Client: My target is the vertebrate mitochondrial GTPase Era, with this sequence: MVRFGYKKYLLKQAQPGPWEYHSEVLTSQSPQEICANLIRARLLEHLPHEVPYLVTQKTVLWEEGPAGELQIVQNLEVPKERYVKMLIGHHGQVVSKIATEAGYDLMNAFLCDVQLKLSVQLKE

The starting minibinder is: MKEELVKLLEKIKEKVNADVKIIEEDNVIALEIDFDKDTSNEEKDEVYDLFIDFMKEVSESGKWNASIIFDEDGLDLVLENKKKKEED

Predicted complex (target, then binder):
């Protein structure tokens, strides 16, 4: 059941996860920064010119799931109701496509199974 | 907030046939929606619009963070009370 993991995390709030990160992998970017950049690339691909620049990201879940997968919930904050509607798209098509594509990008970047869910928040 | 969520739930049930749950823990309240397999795209869009309208109202109050988590066959409206009690 996919829902129980994200609910549990939301109650714990965004804190640095205990997800084991290989100390031998040294980058100039944190895993959360890599995640944000990969999601931003898909936002740029699927949304009109100004909208991707108006999205602020925050990681709200970063934990290892029961099967060893990396579970991520990323919050996408936008300043206006119309941008919420554009990000979601008809019947959720836009947000779903971004989540699927960025999820695969993350699997390729981290070389592990990744379960990515997107959260959308209006902050005017 | 709980009264507003119950009213939102009633509106959703008028538009779609879905399983709906309210979960309350600490400073978080969540409304979880699971759509039936027969739910049309049009019906889903109506629920999305209800959540967006609710999110807009909550955002204007400044007391709660409101977000929508999207899932394969449903969505969750999550409300987090921003105000940590400073009661003396």
């Amino acid at each position: 059941m996919v829902r129980f993991g994200y609910k549990k995390y939301l109650l714990k709030q965004a804190q640095p996860g205990p997800w084991e990160y290989h100390s031998e992998v040294l980058t100039s970017q944190s895993p959360q920064e890599i995640c944000a950049n990969l999601i931003r690339a898909r936002l740029l691909e699927h949304l009109p010119h100004e909208v991707p620049y108006l999205v602020t990201q925050k990681t709200v879940l970063w934990e290892e799931g029961p099967a060893g997968e990396l579970q991520i919930v990323q919050n996408l904050e936008v300043p206006k109701e119309r941008y919420v509607k554009m990000l979601i798209g008809h019947h959720g098509q836009v947000v779903s496509k971004i989540a699927t594509e960025a999820g695969y990008d993350l699997m390729n970047a981290f070389l592990c199974d990744v379960q990515l869910k997107l959260s959308v928040q209006l902050k005017e | 907030m709980k009264e507003e969520l119950v009213k939102l739930l009633e509106k959703i049930k008028e538009k779609v046939n879905a399983d709906v749950k309210i979960i309350e823990e600490d400073n978080v309240i969540a409304l979880e929606i699971d759509f039936d397999k027969d739910t049309s795209n049009e019906e889903k869009d109506e629920v999305y619009d209800l959540f967006i309208d609710f999110m807009k109202e909550v955002s204007e109050s400044g007391k709660w963070n409101a977000s929508i988590i999207f899932d394969e066959d449903g969505l969750d409206l999550v409300l987090e009370n921003k105000k940590k009690k400073e009661e003396d």

How does it sit?

Consultant: Every structure and binding effect here is inferred by computation, not measured. The binder's third strand pairs with a target strand, Ile68 and Phe70 making backbone hydrogen bonds to the target's Val120 and Leu118. From the binder's second helix, Tyr48 and Ile52 cover the target's Ile88, while Asp45 meets the target's loop at His91. Elsewhere, the binder's Asp34 and Asp76 form salt bridges with the target's Arg3. This design is the baseline until a round improves on it.

Client: The first round makes the binder mutations Tyr48Ser, Met55His, Ser59Lys and Asp76Ile. What do the original residues touch?

Consultant: On the target, Tyr48 covers Ile88, His91 and Gly92, Met55 meets Gln121 and Leu122, Ser59 grazes Leu122 and Glu124, and Asp76 engages Arg3 and Tyr6. The set gives a large predicted loss. His55 and Lys59 both reach Leu122, but Ser48 hardly meets Ile88 and Ile76 cannot pair with Arg3. Losing the aromatic cover and the salt bridge may outweigh the new contacts.

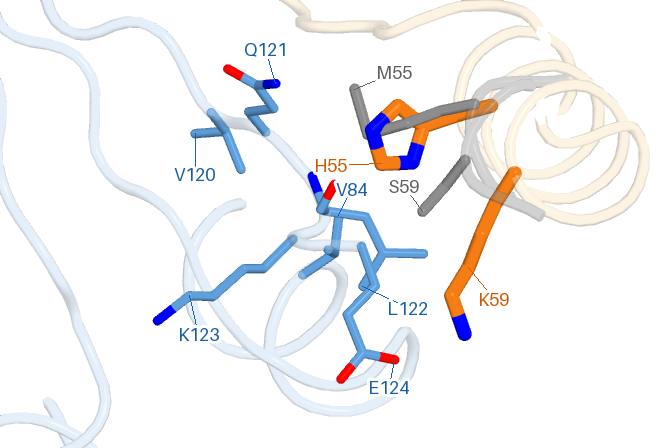
Met55His and Ser59Lys near the target's Gln121, Leu122 and Glu124, with old side chains gray, new ones orange and target residues blue. Dashes in these pictures mark polar contacts in a single prediction; the description keeps to bonds found in a majority of the models.

Client: What about Glu25Leu, Asn41Phe, Ser67Thr and Ile69Leu?

Consultant: Asn41 rests on the target's His91 and Ser67 on its Gln121, while Glu25 and Ile69 only brush the target. Computed binding is essentially unchanged. Leu25 reaches the target's Lys7, Leu10 and Leu11, Phe41 keeps His91, and Leu69 settles on Ser119, but Thr67 makes only light contact. The added nonpolar surface brings no net benefit.

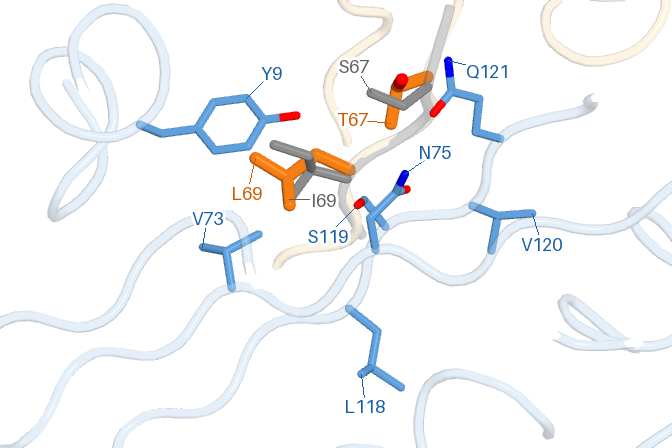
Ile69Leu and Ser67Thr beside the target's Ser119, Val120 and Gln121.

Client: And Glu25Gln, Glu60Gln, Ile68Gln and Glu80Gln?

Consultant: The glutamates skim the target, and Ile68 pairs with its Val120. This combination is predicted to impair binding. Gln68 keeps the backbone bond, so the contacts explain little. A polar side chain may support that strand less well, though removing the negative charges could also matter.

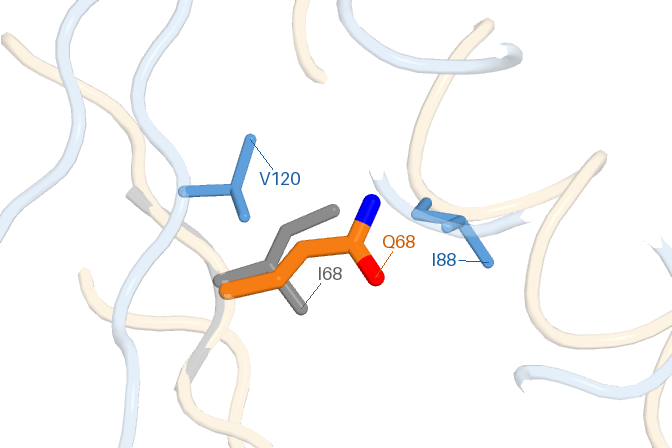
Ile68Gln with the target's Ile88 and Val120.

Client: Next are Ile23Glu, Asp45Lys, Ala66Arg and Ile68Lys.

Consultant: Ile23 has no lasting target contact, Asp45 hydrogen-bonds to the backbone of the target's His91, and Ala66 lies lightly against the strand that Ile68 pairs with. The variant is far less likely to bind, by the model. No reliable bound arrangement emerges, so there are no new contacts to read. Putting charges at nonpolar positions and reversing the charge at 45 are both plausible causes.

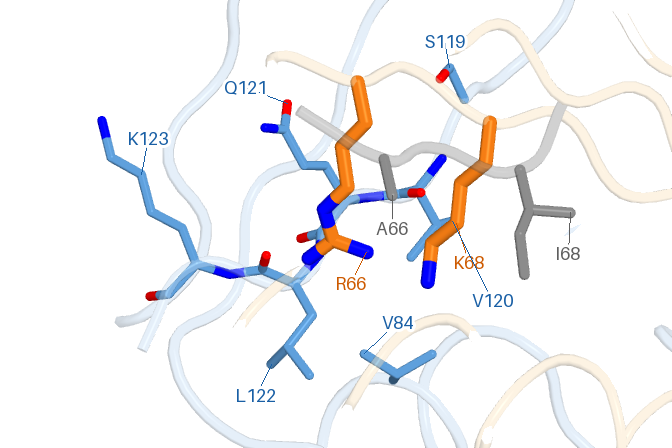
Ala66Arg and Ile68Lys laid onto the earlier design's pose, near the target's Val120, Gln121 and Leu122.

Client: How do Glu25Asp, Val28His, Ser59Ala and Ile68Asn fare?

Consultant: Glu25, Val28 and Ser59 graze the target's Lys7, Leu10 and Leu122 respectively, and Ile68 supplies its strand pairing. Computed binding goes down sharply. Asp25 and His28 lose touch, and the binder's Glu32 leaves the target's Arg3, while Asn68 keeps the backbone bond. Each polar replacement of Ile68 accompanies a predicted loss, which suggests its side chain matters, but none is tested alone.

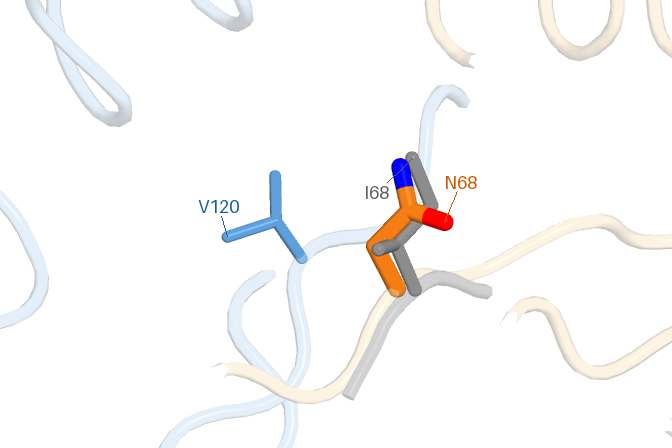
Ile68Asn opposite the target's Val120.

Client: Then come Lys56Leu, Glu60Leu, Asn65Asp and Glu80Tyr.

Consultant: Lys56 forms a salt bridge with the target's Glu81 and leans on its Leu122; the others are peripheral. Together they are predicted to diminish binding greatly. Leu56 touches Glu81 without balancing its charge, and the binder's Tyr48 and Ile52 lose contact with Ile88 and Glu81 respectively. The helix may be seated less well.

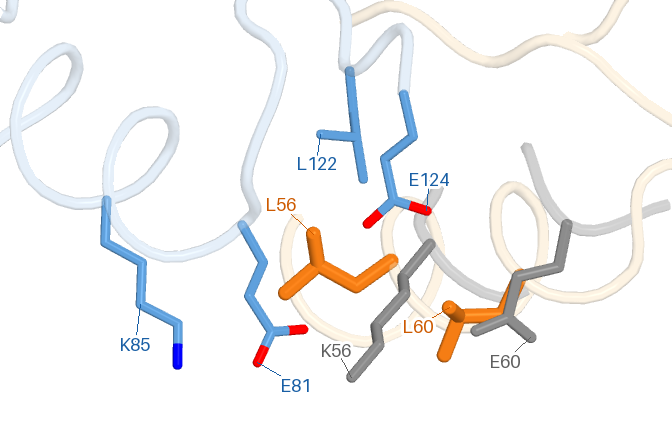
Lys56Leu and Glu60Leu near the target's Glu81, Leu122 and Glu124.

Client: What does Asp45His do by itself?

Consultant: Asp45 lies against the target's His91 and hydrogen-bonds to its backbone. The result is a large predicted loss. His45 still touches His91, but the hydrogen bond disappears. A compact carboxylate is well suited to accepting a bond from a loop backbone, and mere contact seems no substitute.

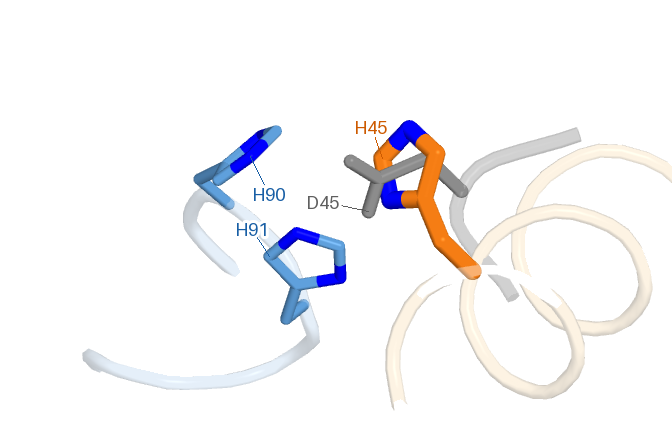
Asp45His beside the target's His90 and His91.

Client: And Ser59His alone?

Consultant: Ser59 only just reaches the target's Leu122 and Glu124. The mutation is predicted to improve binding, and becomes part of the baseline. His59 lies against Leu122 and hydrogen-bonds to the backbone of the target's Lys123, so its ring probably helps by offering both packing and a polar partner. An unfavorable approach between the binder's Asp53 and the target's Glu81 also disappears.

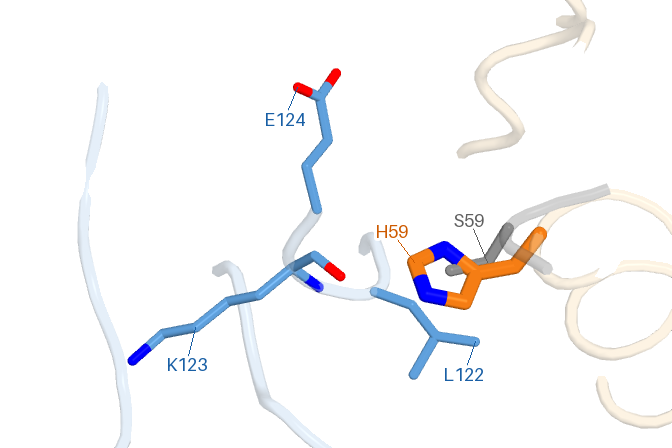
Ser59His with the target's Leu122, Lys123 and Glu124.

Client: What happens with Asp71Leu?

Consultant: Asp71 makes a salt bridge with the target's Lys117. Predicted binding stays about level, so the baseline stands. Leu71 instead nestles against the target's Met1, Arg3 and Lys117. Arginine and lysine have long hydrocarbon stems, and packing against them may offset the lost charge pair.

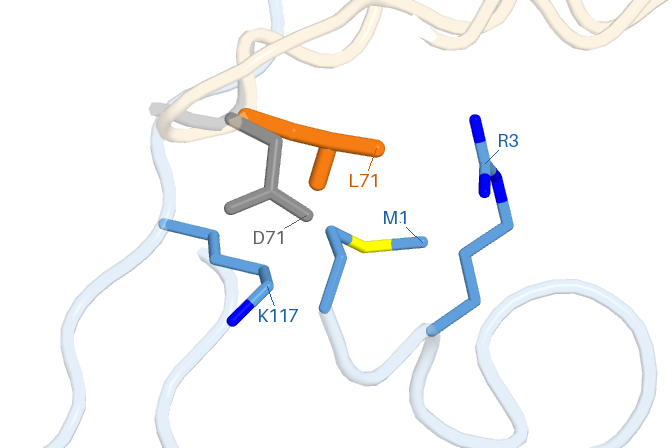
Asp71Leu among the target's Met1, Arg3 and Lys117.

Client: Now take Phe51Leu, Ser67Thr, Ile69Leu and Leu75Val.

Consultant: Phe51 makes no consistent target contact, and Leu75 grazes the target's Arg3. Ser67 rests on its Gln121, and Ile69 now meets its Gly5, Tyr6 and Lys117. The set gives a predicted gain, and all four mutations are carried forward. Leu69 shifts to Ser119 and Thr67 touches only lightly. The binder's Lys44 reaches the target's His91, while its Asp49 and Asp71 gain salt bridges to Lys85 and Arg3. Since Ser67Thr and Ile69Leu appeared earlier in a neutral set, repacking inside the binder around 51 and 75 may contribute, but no mutation is isolated.

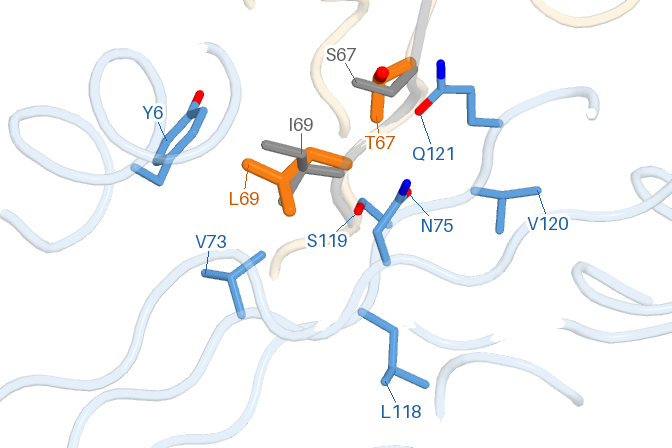
Ile69Leu and Ser67Thr near the target's Tyr6, Ser119 and Gln121.

Client: What about Asp53Ser?

Consultant: Asp53 has no persistent target contact in this baseline. Computed binding hardly moves, and the mutation is not kept. Ser53 also stays clear of the target, so there is probably little repulsion left to relieve.

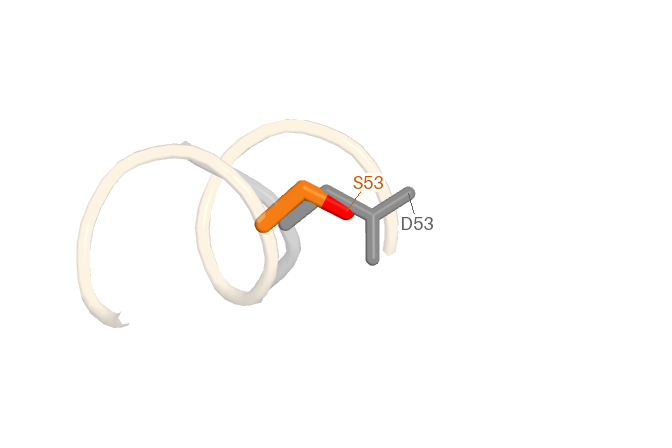
Asp53Ser, with no target residue close enough to be drawn.

Client: And Met55Gln?

Consultant: Met55 sits against the target's Val84 and Leu122. The variant is about as likely to bind, by the model, and the baseline holds. Gln55 gives up that packing for a hydrogen bond to the backbone of the target's Val120, apparently an even trade.

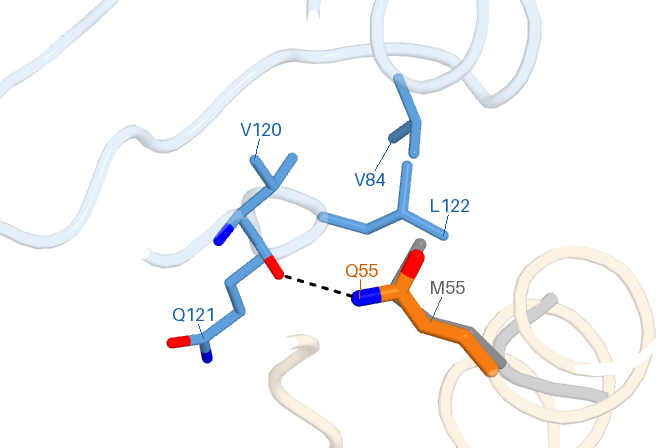
Met55Gln near the target's Val84, Val120 and Leu122.

Client: How about Asn41His, Tyr48Gln, Ile52Thr and Leu69Trp?

Consultant: On the target, Asn41 touches His91, Tyr48 and Ile52 enclose Ile88, Ile52 also meets Glu81, Val84 and Lys85, and Leu69 rests on Ser119. Computed binding goes down steeply. Gln48 hydrogen-bonds to the target's loop backbone, and Trp69 spreads over its Tyr6, Tyr9 and Val73. However, neither Gln48 nor Thr52 covers Ile88, and the binder's Asp49, Lys56 and His59 lose polar bonds. As in the first round, stripping this hydrophobic patch is a likely cause.

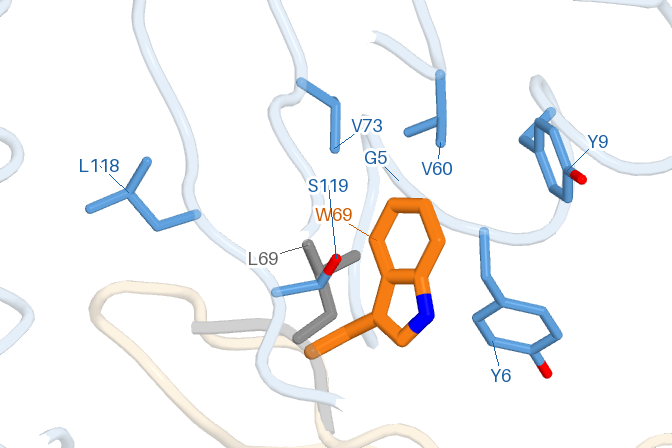
Leu69Trp beside the target's Tyr6, Tyr9, Val73 and Ser119.

Client: Next are Asn41Val, Lys56Gln, Asp71Asn and Glu80Asn.

Consultant: Asn41 meets the target's His91, Lys56 pairs with its Glu81, Asp71 pairs with its Arg3 and Lys117, and Glu80 skims its Leu10. There is no clear predicted change, so none is retained. The salt bridges from 56 and 71 go, but Asn71 hydrogen-bonds to Lys117 and Val41's backbone bonds to His91. Those charge pairs look replaceable, so the lost bridge alone may not explain the round containing Lys56Leu.

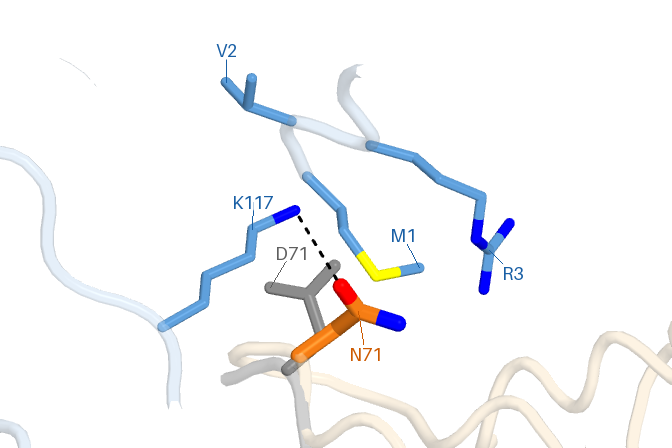
Asp71Asn with the target's Met1, Arg3 and Lys117.

Client: What does Asp71Leu do on this baseline?

Consultant: Here Asp71 bridges to both Arg3 and Lys117 of the target. Predicted binding is again much the same, leaving the baseline in place. Leu71 lies against those residues and Met1, once more suggesting that packing can stand in for charge here.

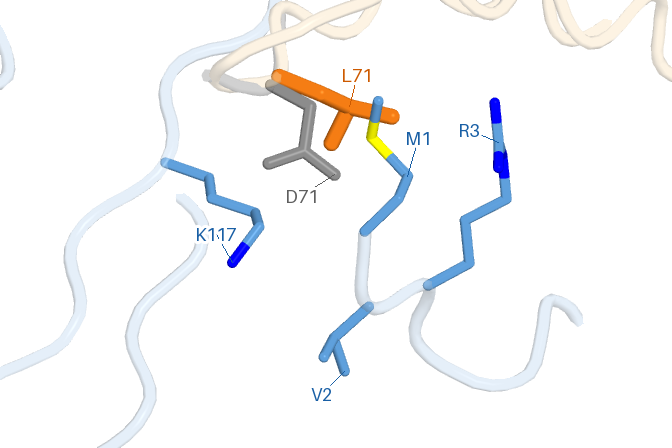
Asp71Leu near the target's Met1, Val2, Arg3 and Lys117.

Client: And Glu25Tyr, Lys44Gln, Lys56Arg and Thr67Ile?

Consultant: Glu25 touches the target's Lys7, Lys44 its His91 and Lys56 its Glu81, while Thr67 brushes the paired strand. The model shows neither gain nor loss, and the baseline stays. Gln44 and Arg56 preserve their contacts, Tyr25 moves to the target's Leu11, and Ile67 meets its Gln121. The interface seems to tolerate these largely equivalent exchanges.

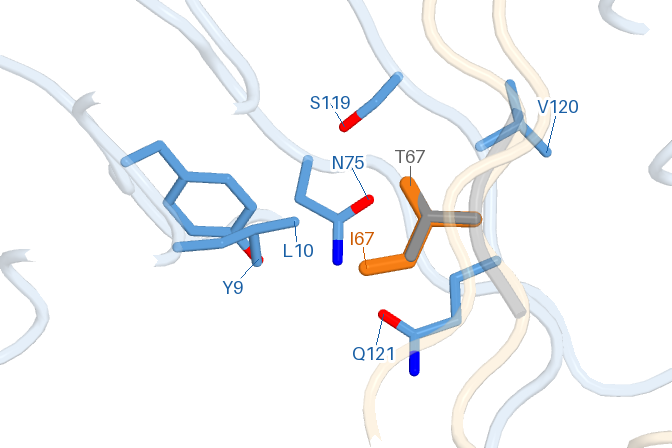
Thr67Ile beside the target's Ser119, Val120 and Gln121.

Client: What about Ile33Asp, His59Asp, Thr67Ser and Phe70Met?

Consultant: Ile33 and Thr67 touch the target lightly. His59 engages its Leu122 and Lys123, and Phe70 sits against its Ile88, Val95 and Val120. The variant is less likely to bind, by the model. Asp59 loses the bond to Lys123, and Met70 keeps the strand pairing but packs only against Val95. Both changes could contribute, as could placing a charge at the formerly nonpolar position 33.

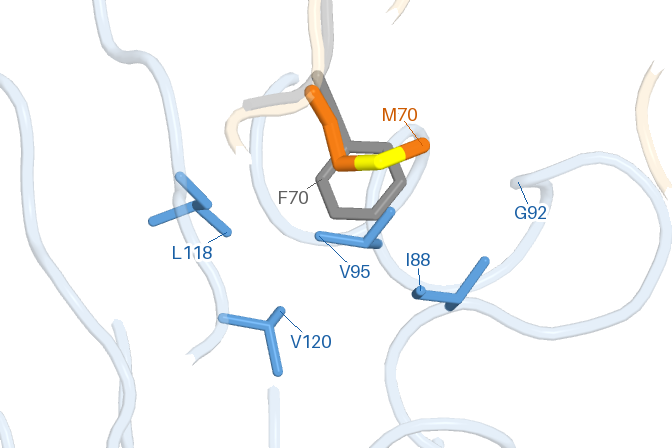
Phe70Met among the target's Ile88, Val95, Leu118 and Val120.

Client: Which design comes out best overall?

Consultant: The one carrying Phe51Leu, Ser59His, Ser67Thr, Ile69Leu and Leu75Val, with a large predicted gain over the start and a confidently modelled interface.

Its sequence is: MKEELVKLLEKIKEKVNADVKIIEEDNVIALEIDFDKDTSNEEKDEVYDLLIDFMKEVHESGKWNATILFDEDGVDLVLENKKKKEED

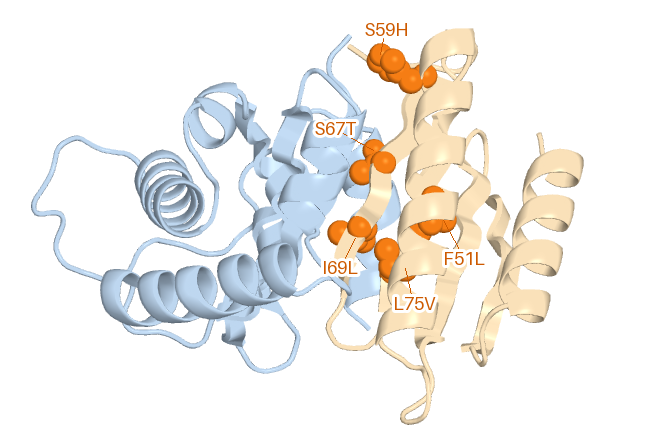
The whole final complex, with the target pale blue, the binder pale orange and the side chains that differ from the start as orange spheres.

Client: So what does this target want from a binder?

Consultant: The predictions favor a strand paired with the target's Leu118 and Val120, and hydrophobic cover over its Ile88, supplied by the binder's Tyr48, Ile52 and Phe70. On either side, they favor side chains that hydrogen-bond to the target's loop backbone: Asp45 at His91 and His59 at Lys123. Those two have the clearest support, because each position is changed alone.

Acidic binder residues at 32, 34 and 76 complement the target's Arg3, although their individual value is untested. There is more freedom at binder position 71, which accepts aspartate or leucine, at 55, which accepts methionine or glutamine, and at 53, which accepts serine.

The predictions argue against replacing Asp45 with histidine and, less directly, against polar residues at 68 or smaller, polar ones at 48 and 52. Extra contacts elsewhere do not appear to make up for uncovering the target's Ile88.